# Side-chain substitutions in a minibinder against a flavodoxin family protein

The target is a flavodoxin family protein from Campylobacter sputorum.

Target sequence: MRNLVIYASKTGNTKKVAMAIANSLGYELISVDEIENLNGVNNIIFGFYIDKGDMSDNAKRVALMIKNRKIGLFMTLGASANSDHAKECFSKAKDEFIKNGCEIGGEFFCQGAIDPELIAWMRANLGDKITPQKEEGWKNAASHPDKEDLKNAVLAFMDFN

Starting binder sequence: NFASDFYDYLFELYGDELKKFGLEKELKKIMNELEEAEKKGESLDKVFKKVEKFIEKIEKLKQ

Predicted structure:
Amino acid sequence: MRNLVIYASKTGNTKKVAMAIANSLGYELISVDEIENLNGVNNIIFGFYIDKGDMSDNAKRVALMIKNRKIGLFMTLGASANSDHAKECFSKAKDEFIKNGCEIGGEFFCQGAIDPELIAWMRANLGDKITPQKEEGWKNAASHPDKEDLKNAVLAFMDFN
Amino acid sequence: NFASDFYDYLFELYGDELKKFGLEKELKKIMNELEEAEKKGESLDKVFKKVEKFIEKIEKLKQ
């Protein structure tokens, strides 16, 4: 009987959150790319990142296998977790699982580290239009997912069993 | 990754305008082009110019 944290990650942000959750619960950590089927799988906590408004294709492939069961969901993206964009992306993904007959037994999302080349481009091309609050947001994003994010991810699923 | 983060950032800044003026598909197309250029090791200058023009378009439409 297997309990899984299944994750899709490209730059390591989602994997970092997935590791924290899996270690906390004693769950097996597995990439979406290694999943062929869900035979013999008991509990599932599923993590994905956002690519241009949606979860990645390899995440979608595994999401389609998850039907008529309880599931925990977590997400990372390049926007602040407080932003309308982050909330909308998560809500869209959550609705897909609900449409597949799933019950959402826990949820979490946070900002991941932003590509340093993007930060450099924004400073070079948008720097005269950047408020101190925006600059501080970029510095904070570079450290994410941070210890507080990982703590909150663990808390979101601590009772998932 | 760079293109995904850029999409998220621009959507965070201009989400209302992107929806109001129907520009989401154009933004996604530009970001896909950026990602392809990056994969091929090509210069990103042309795509960055498209991003700059795209932002200018949004700013003018806001007025």

All structures and binding changes described here are computed predictions, not measurements.

## Round 1: E35L and E52K

With E35L and E52K, the binder is predicted to grip the target worse than the starting design, which remains the template. In helix 2, binder E35 forms salt bridges with target K10 and K52, despite lying near target D51, while binder E52 in helix 3 rests on target W121. The variant cannot be placed reliably on the target, so its contacts are unknown. Leucine's inability to pair with the lysines is a plausible cost, but either substitution could be responsible.

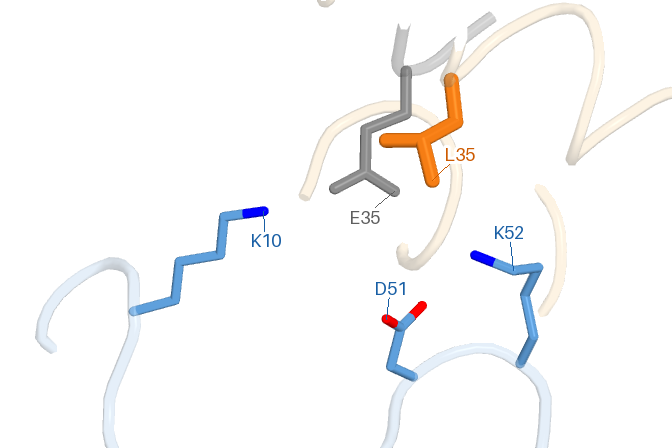
E35L beside target K10, D51 and K52, with the old side chain in gray, the new one in orange and target residues in blue. The close-ups each come from a single predicted structure, whose polar contacts are dashed; the text goes by what most predictions agree on, which may be fewer bonds.

## Round 2: S4N and L13E

S4N and L13E are expected to render the binder more potent than the template at binding the target. Both lie in helix 1. Binder S4 hydrogen-bonds to the backbone of target I50, whereas the longer asparagine lies against target D51 and hydrogen-bonds to target K52. Binder L13 only grazes target K134, but glutamate forms a salt bridge with it. Binder F2 also gains contact with target W121. Better polar pairing may explain the gain, and both substitutions enter the template.

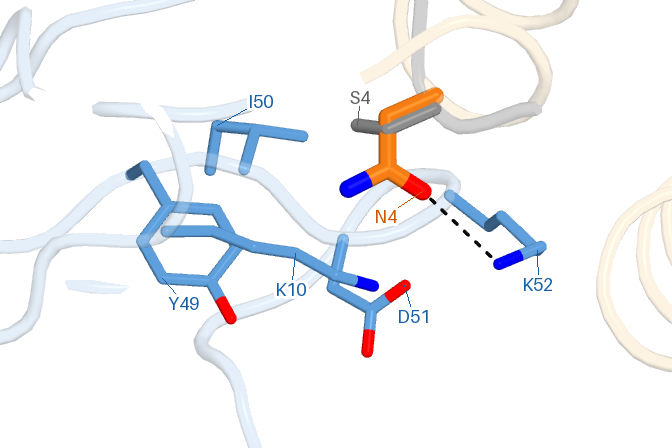
S4N with target I50, D51 and K52.

## Round 3: D5A and N32Q

According to the prediction, the variant with D5A and N32Q binds far worse than the template. Binder D5, in helix 1, touches target I114 and hydrogen-bonds to the backbone of target D115. Alanine only brushes this region, and binder F2 loses both its backbone hydrogen bond to target D115 and its contact with target W121. Binder position 32 keeps touching target K52, so D5A is the likelier cause. Neither is kept.

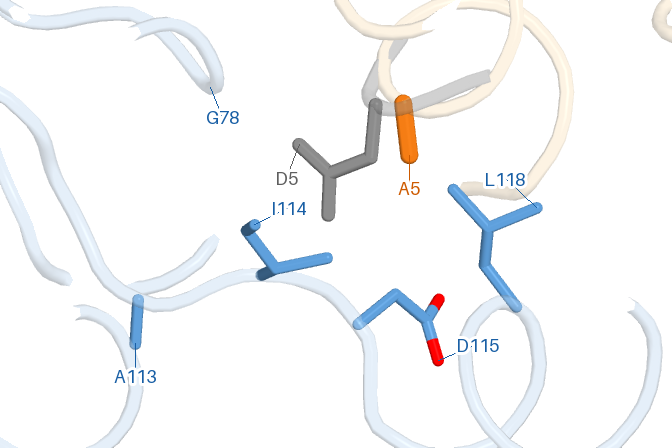
D5A near target I114, D115 and L118.

## Round 4: A3Q and K28L

Compared with the template, A3Q and K28L produce roughly equivalent predicted binding. Glutamine at binder position 3 settles against target K52, which alanine hardly reaches, and leucine preserves the contact that binder K28 makes with the same residue from helix 2. Binder D8 gains contact with target L77, while binder N4 loses its hydrogen bond to target K52. These changes may offset one another, and the template stays as it is.

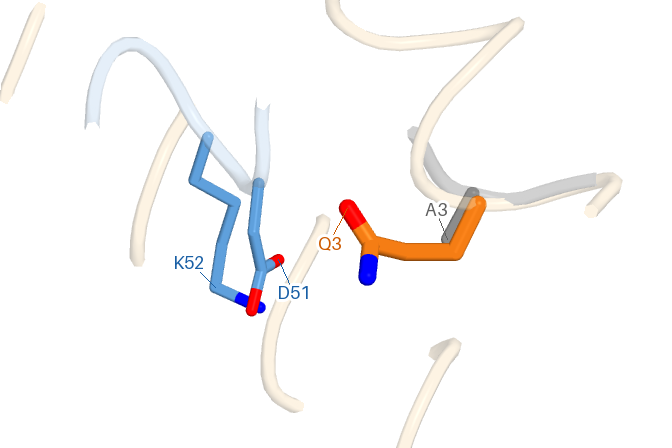
A3Q beside target D51 and K52.

## Round 5: D8E and K28Y

In essence, D8E and K28Y push predicted binding sharply downward. From helix 1, binder D8 hydrogen-bonds to target H85 and the backbone of target G78. Glutamate keeps the histidine bond but loses the backbone one, suggesting that it is too long for this site. Binder Y28 still touches target K52, but binder N4 switches to bonding with the target's backbone, and binder N1 and Y7 lose contact with target K10 and G53, respectively. The pair is discarded.

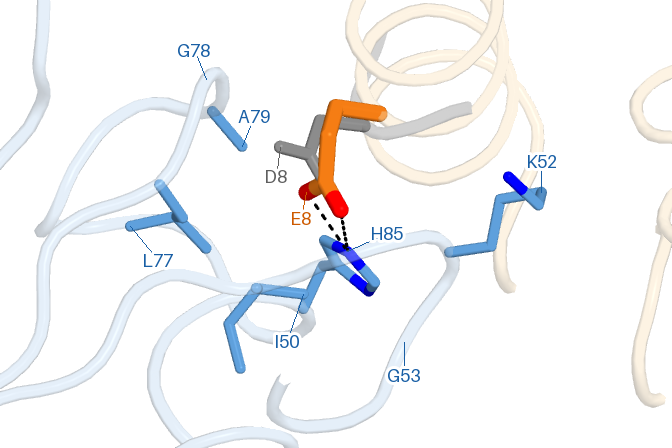
D8E among target L77, G78, A79 and H85.

## Round 6: F11M and K62A

Our model suggests that F11M and K62A enhance recognition of the target. Methionine at binder position 11, in helix 1, lies against target H85 just as phenylalanine does. Binder position 62, near the end of helix 3, makes no lasting target contact as either lysine or alanine. The contacts do not explain the gain, and the two substitutions join the template together.

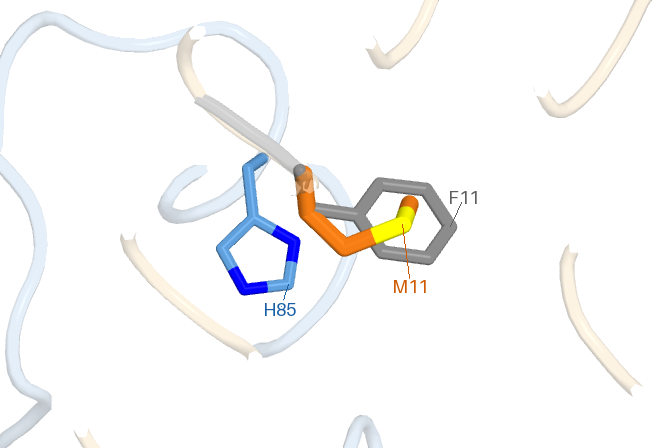
F11M next to target H85.

## Round 7: Y7E

With Y7E, the binder is predicted to grip the target far worse than the template does. Binder Y7, in helix 1, spans target K52, G53 and H85, of which glutamate reaches only K52. That lysine also loses its hydrogen bond with binder N4 and its packing with binder K28 and M31, although K28 now bonds to its backbone. Because this substitution is made alone, it shows the value of the tyrosine, whose broad ring probably supports the surrounding contacts. Y7 is retained.

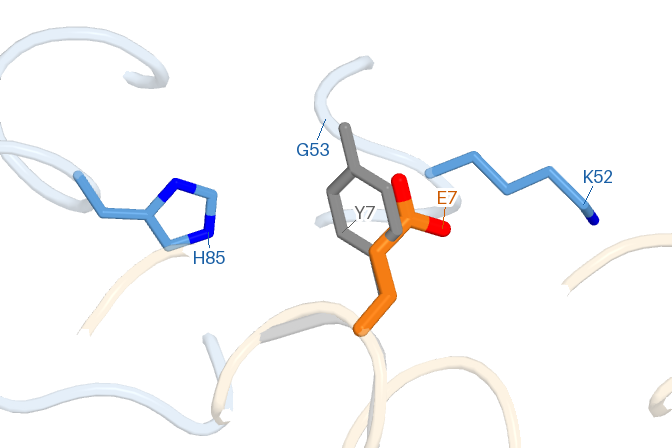
Y7E with target K52, G53 and H85.

## Round 8: A3V and F6I

A3V and F6I are expected to leave the binder less potent than the template at binding the target. Valine gives up the faint contact of binder A3 with target K52, and binder N4, K28 and N32 lose interactions with that lysine too. Isoleucine at binder position 6 still meets target L118 and W121, but may cover this hydrophobic patch less well than a flat phenylalanine ring. The effects cannot be separated, and neither substitution is adopted.

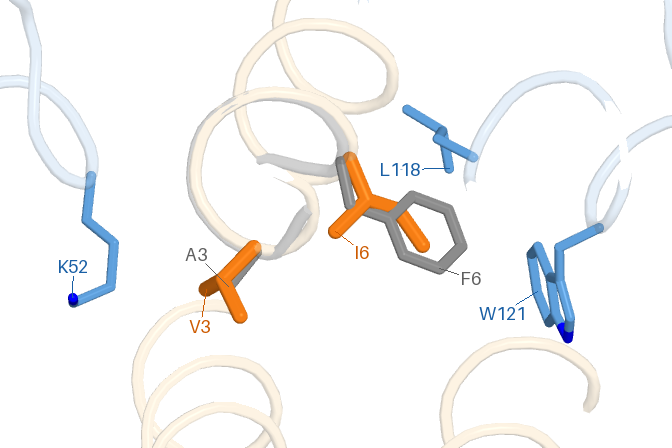
F6I and A3V with target K52, L118 and W121.

## Round 9: N4S and D5P

According to the prediction, the variant with N4S and D5P binds worse than the template. Serine at binder position 4 recovers its bond to the backbone of target I50 in place of asparagine's bond to target K52. Proline touches target I114 and L118, but cannot reproduce the side-chain hydrogen bond from binder D5 to the backbone of target D115. Binder F2 again loses its own bond to D115. Added packing elsewhere apparently fails to compensate, and the template is unchanged.

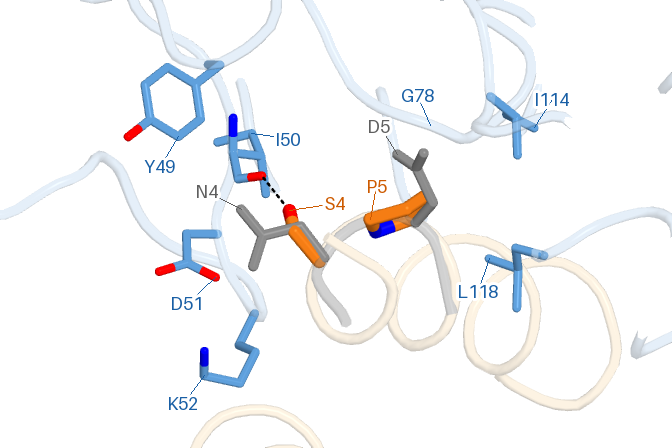
D5P and N4S near target I50, D51, K52, I114 and L118.

## Round 10: Y9R and E59D

Relative to the template, Y9R and E59D produce looser modelled binding. Binder Y9, in helix 1, contacts target M122, K134 and W138. Arginine keeps the M122 contact, reaches target I114 and bonds to the backbone of target G78, while binder F2 loses its bond to target D115 and its contact with target W121. Binder position 59, in helix 3, retains a salt bridge with target K129, so disturbance of helix 1 seems the likelier cause. Both substitutions are dropped.

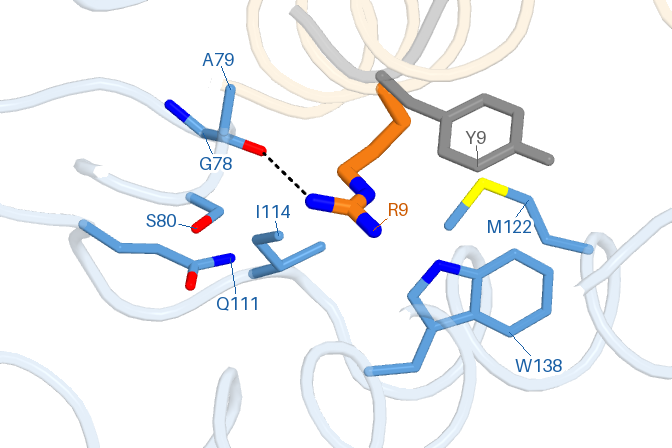
Y9R among target G78, I114, M122 and W138.

## Round 11: D5N and N32S

Overall, D5N and N32S push computed binding downward. Asparagine preserves the contact of binder D5 with target I114 and its bond to the backbone of target D115, but removes the charge. The short serine at binder position 32 scarcely reaches target K52, and binder K28 leaves that lysine and sits near the like-charged target K92. Either reduced packing around target K52 or the missing charge could account for the decline. The template stands.

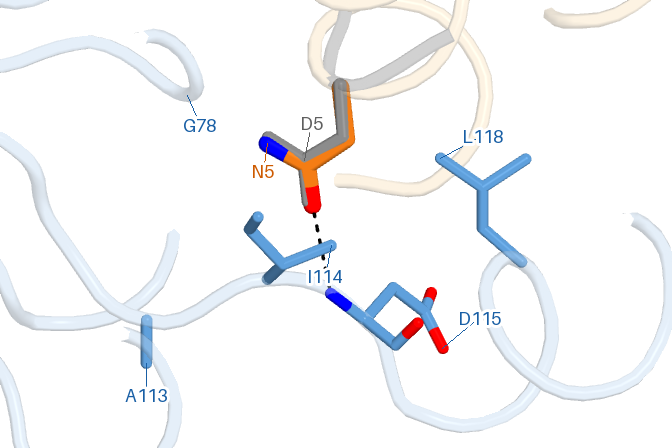
D5N beside target I114, D115 and L118.

## Round 12: F48K and E52W

Our model suggests that F48K and E52W, both in helix 3, hinder recognition of the target. Lysine at binder position 48 still touches target W121, though it is probably a poorer partner for an indole ring than phenylalanine. Binder E52 only skims target W121 and N125, whereas tryptophan lies against target N125 and L126. Meanwhile, target K134 loses its contact with binder Y9 and a salt bridge with binder E12. Neither substitution is carried forward.

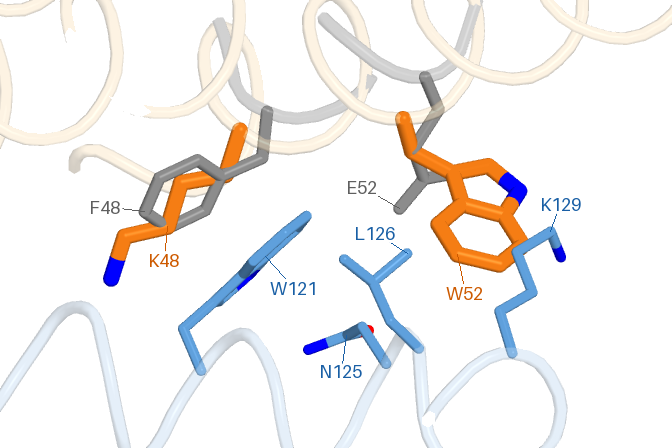
E52W and F48K with target W121, N125, L126 and K129.

## Round 13: G15F

With G15F, the binder is predicted to grip the target better than the template does. Binder G15, in helix 1, has no persistent target contact, while phenylalanine lies across D84, H85 and E88 on a target helix. The ring probably helps by covering unused surface, and replacing glycine may also steady the binder's helix. The gain comes even though binder E24 now sits near the like-charged target E88. G15F enters the template.

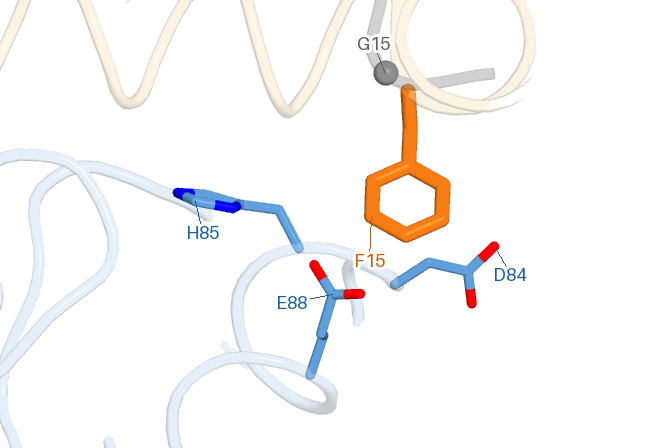
G15F with target D84, H85 and E88.

## Round 14: L18I and E56D

L18I and E56D are expected to leave the binder about as potent as the template at binding the target. Binder position 18, in helix 1, makes no stable target contact with either side chain. In helix 3, binder E56 likewise has none, and aspartate only grazes target K129. Binder D8 gains contact with target L77, but the substitutions themselves seem too peripheral to matter and are not kept.

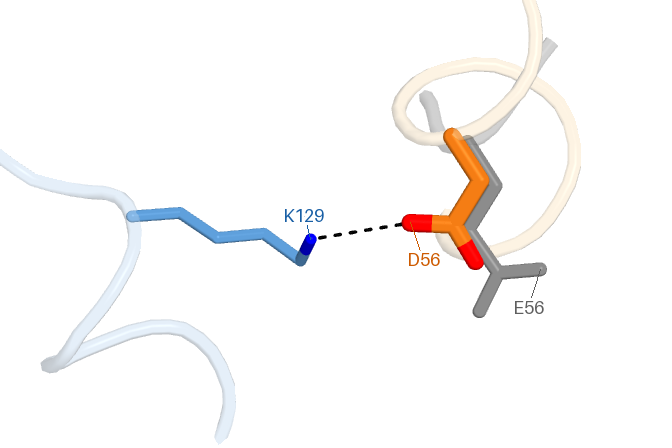
E56D near target K129.

## Round 15: Y9H and F15Q

According to the prediction, the variant with Y9H and F15Q binds worse than the template. Histidine maintains the contact of binder Y9 with target M122. Glutamine at binder position 15 still touches target D84 and H85, and adds hydrogen bonds to target E88 and the H85 backbone. Such bonds must compete with water and may be worth less than phenylalanine's nonpolar surface, although the smaller ring at position 9 could also contribute. The template is retained.

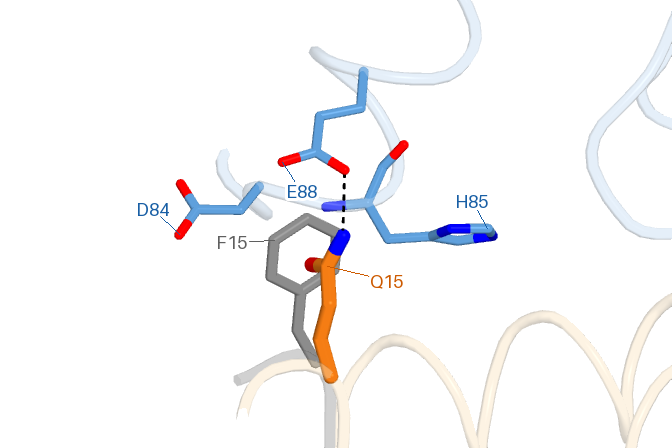
F15Q beside target D84, H85 and E88.

## Round 16: F15N and E59Y

Compared with the template, F15N and E59Y produce looser predicted binding. Asparagine makes only glancing contact with target D84, H85 and E88, the patch that binder F15 covers. Tyrosine removes the salt bridge between binder E59 and target K129 and finds no lasting contact in return. Either loss could explain the result, and neither substitution is adopted.

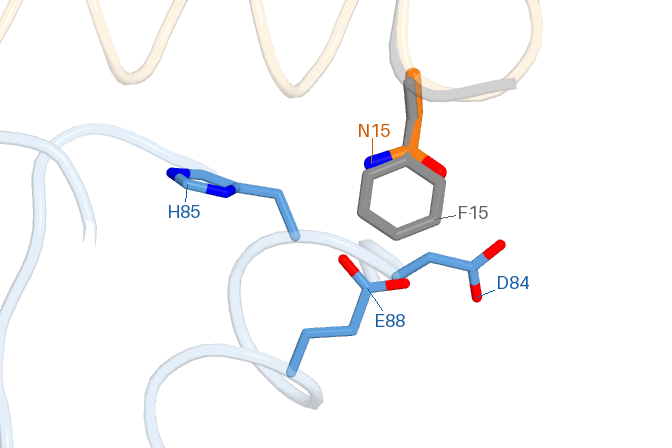
F15N near target D84, H85 and E88.

## The best design and what the predictions favor

The best design carries S4N, F11M, L13E, G15F and K62A. It is predicted to bind far better than the starting design, and its interface is modelled with confidence.

Final binder sequence: NFANDFYDYLMEEYFDELKKFGLEKELKKIMNELEEAEKKGESLDKVFKKVEKFIEKIEKLAQ

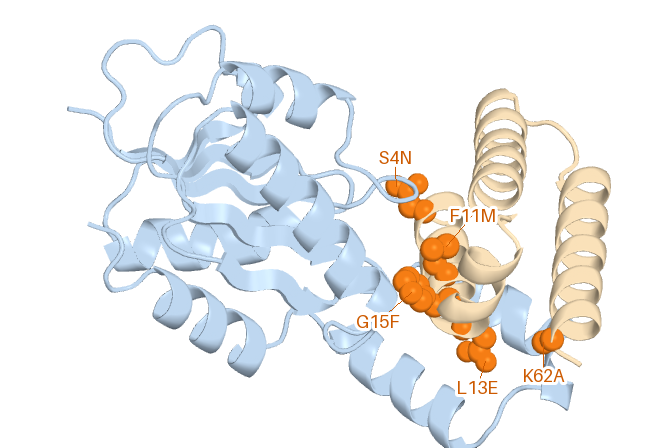
The final complex, with the target in pale blue, the binder in pale orange and side chains that differ from the start as orange spheres.

The predictions favor an interface carried mainly by binder helix 1. The clearest evidence, from single substitutions, supports aromatic rings at binder position 7, across target K52, G53 and H85, and at position 15, against target D84, H85 and E88. Contacts and paired substitutions also support methionine at binder position 11 and aromatic residues at positions 2, 6, 9 and 48, around target L118, W121 and M122.

Among polar residues, the predictions favor short aspartates at binder positions 5 and 8, which bond to the target's loop backbone at D115 and G78, and probably asparagine at position 4. Acidic side chains suit the target's lysines: binder E13 pairs with target K134, binder E35 with target K10 and K52, and binder E59 with target K129. Binder positions 28, 31 and 32 appear to need enough length to lie against target K52.

The changes to avoid, on these predictions, are exchanging the interface aromatics for polar or smaller residues, replacing either aspartate even with a close relative, and removing the acidic partners of the target's lysines.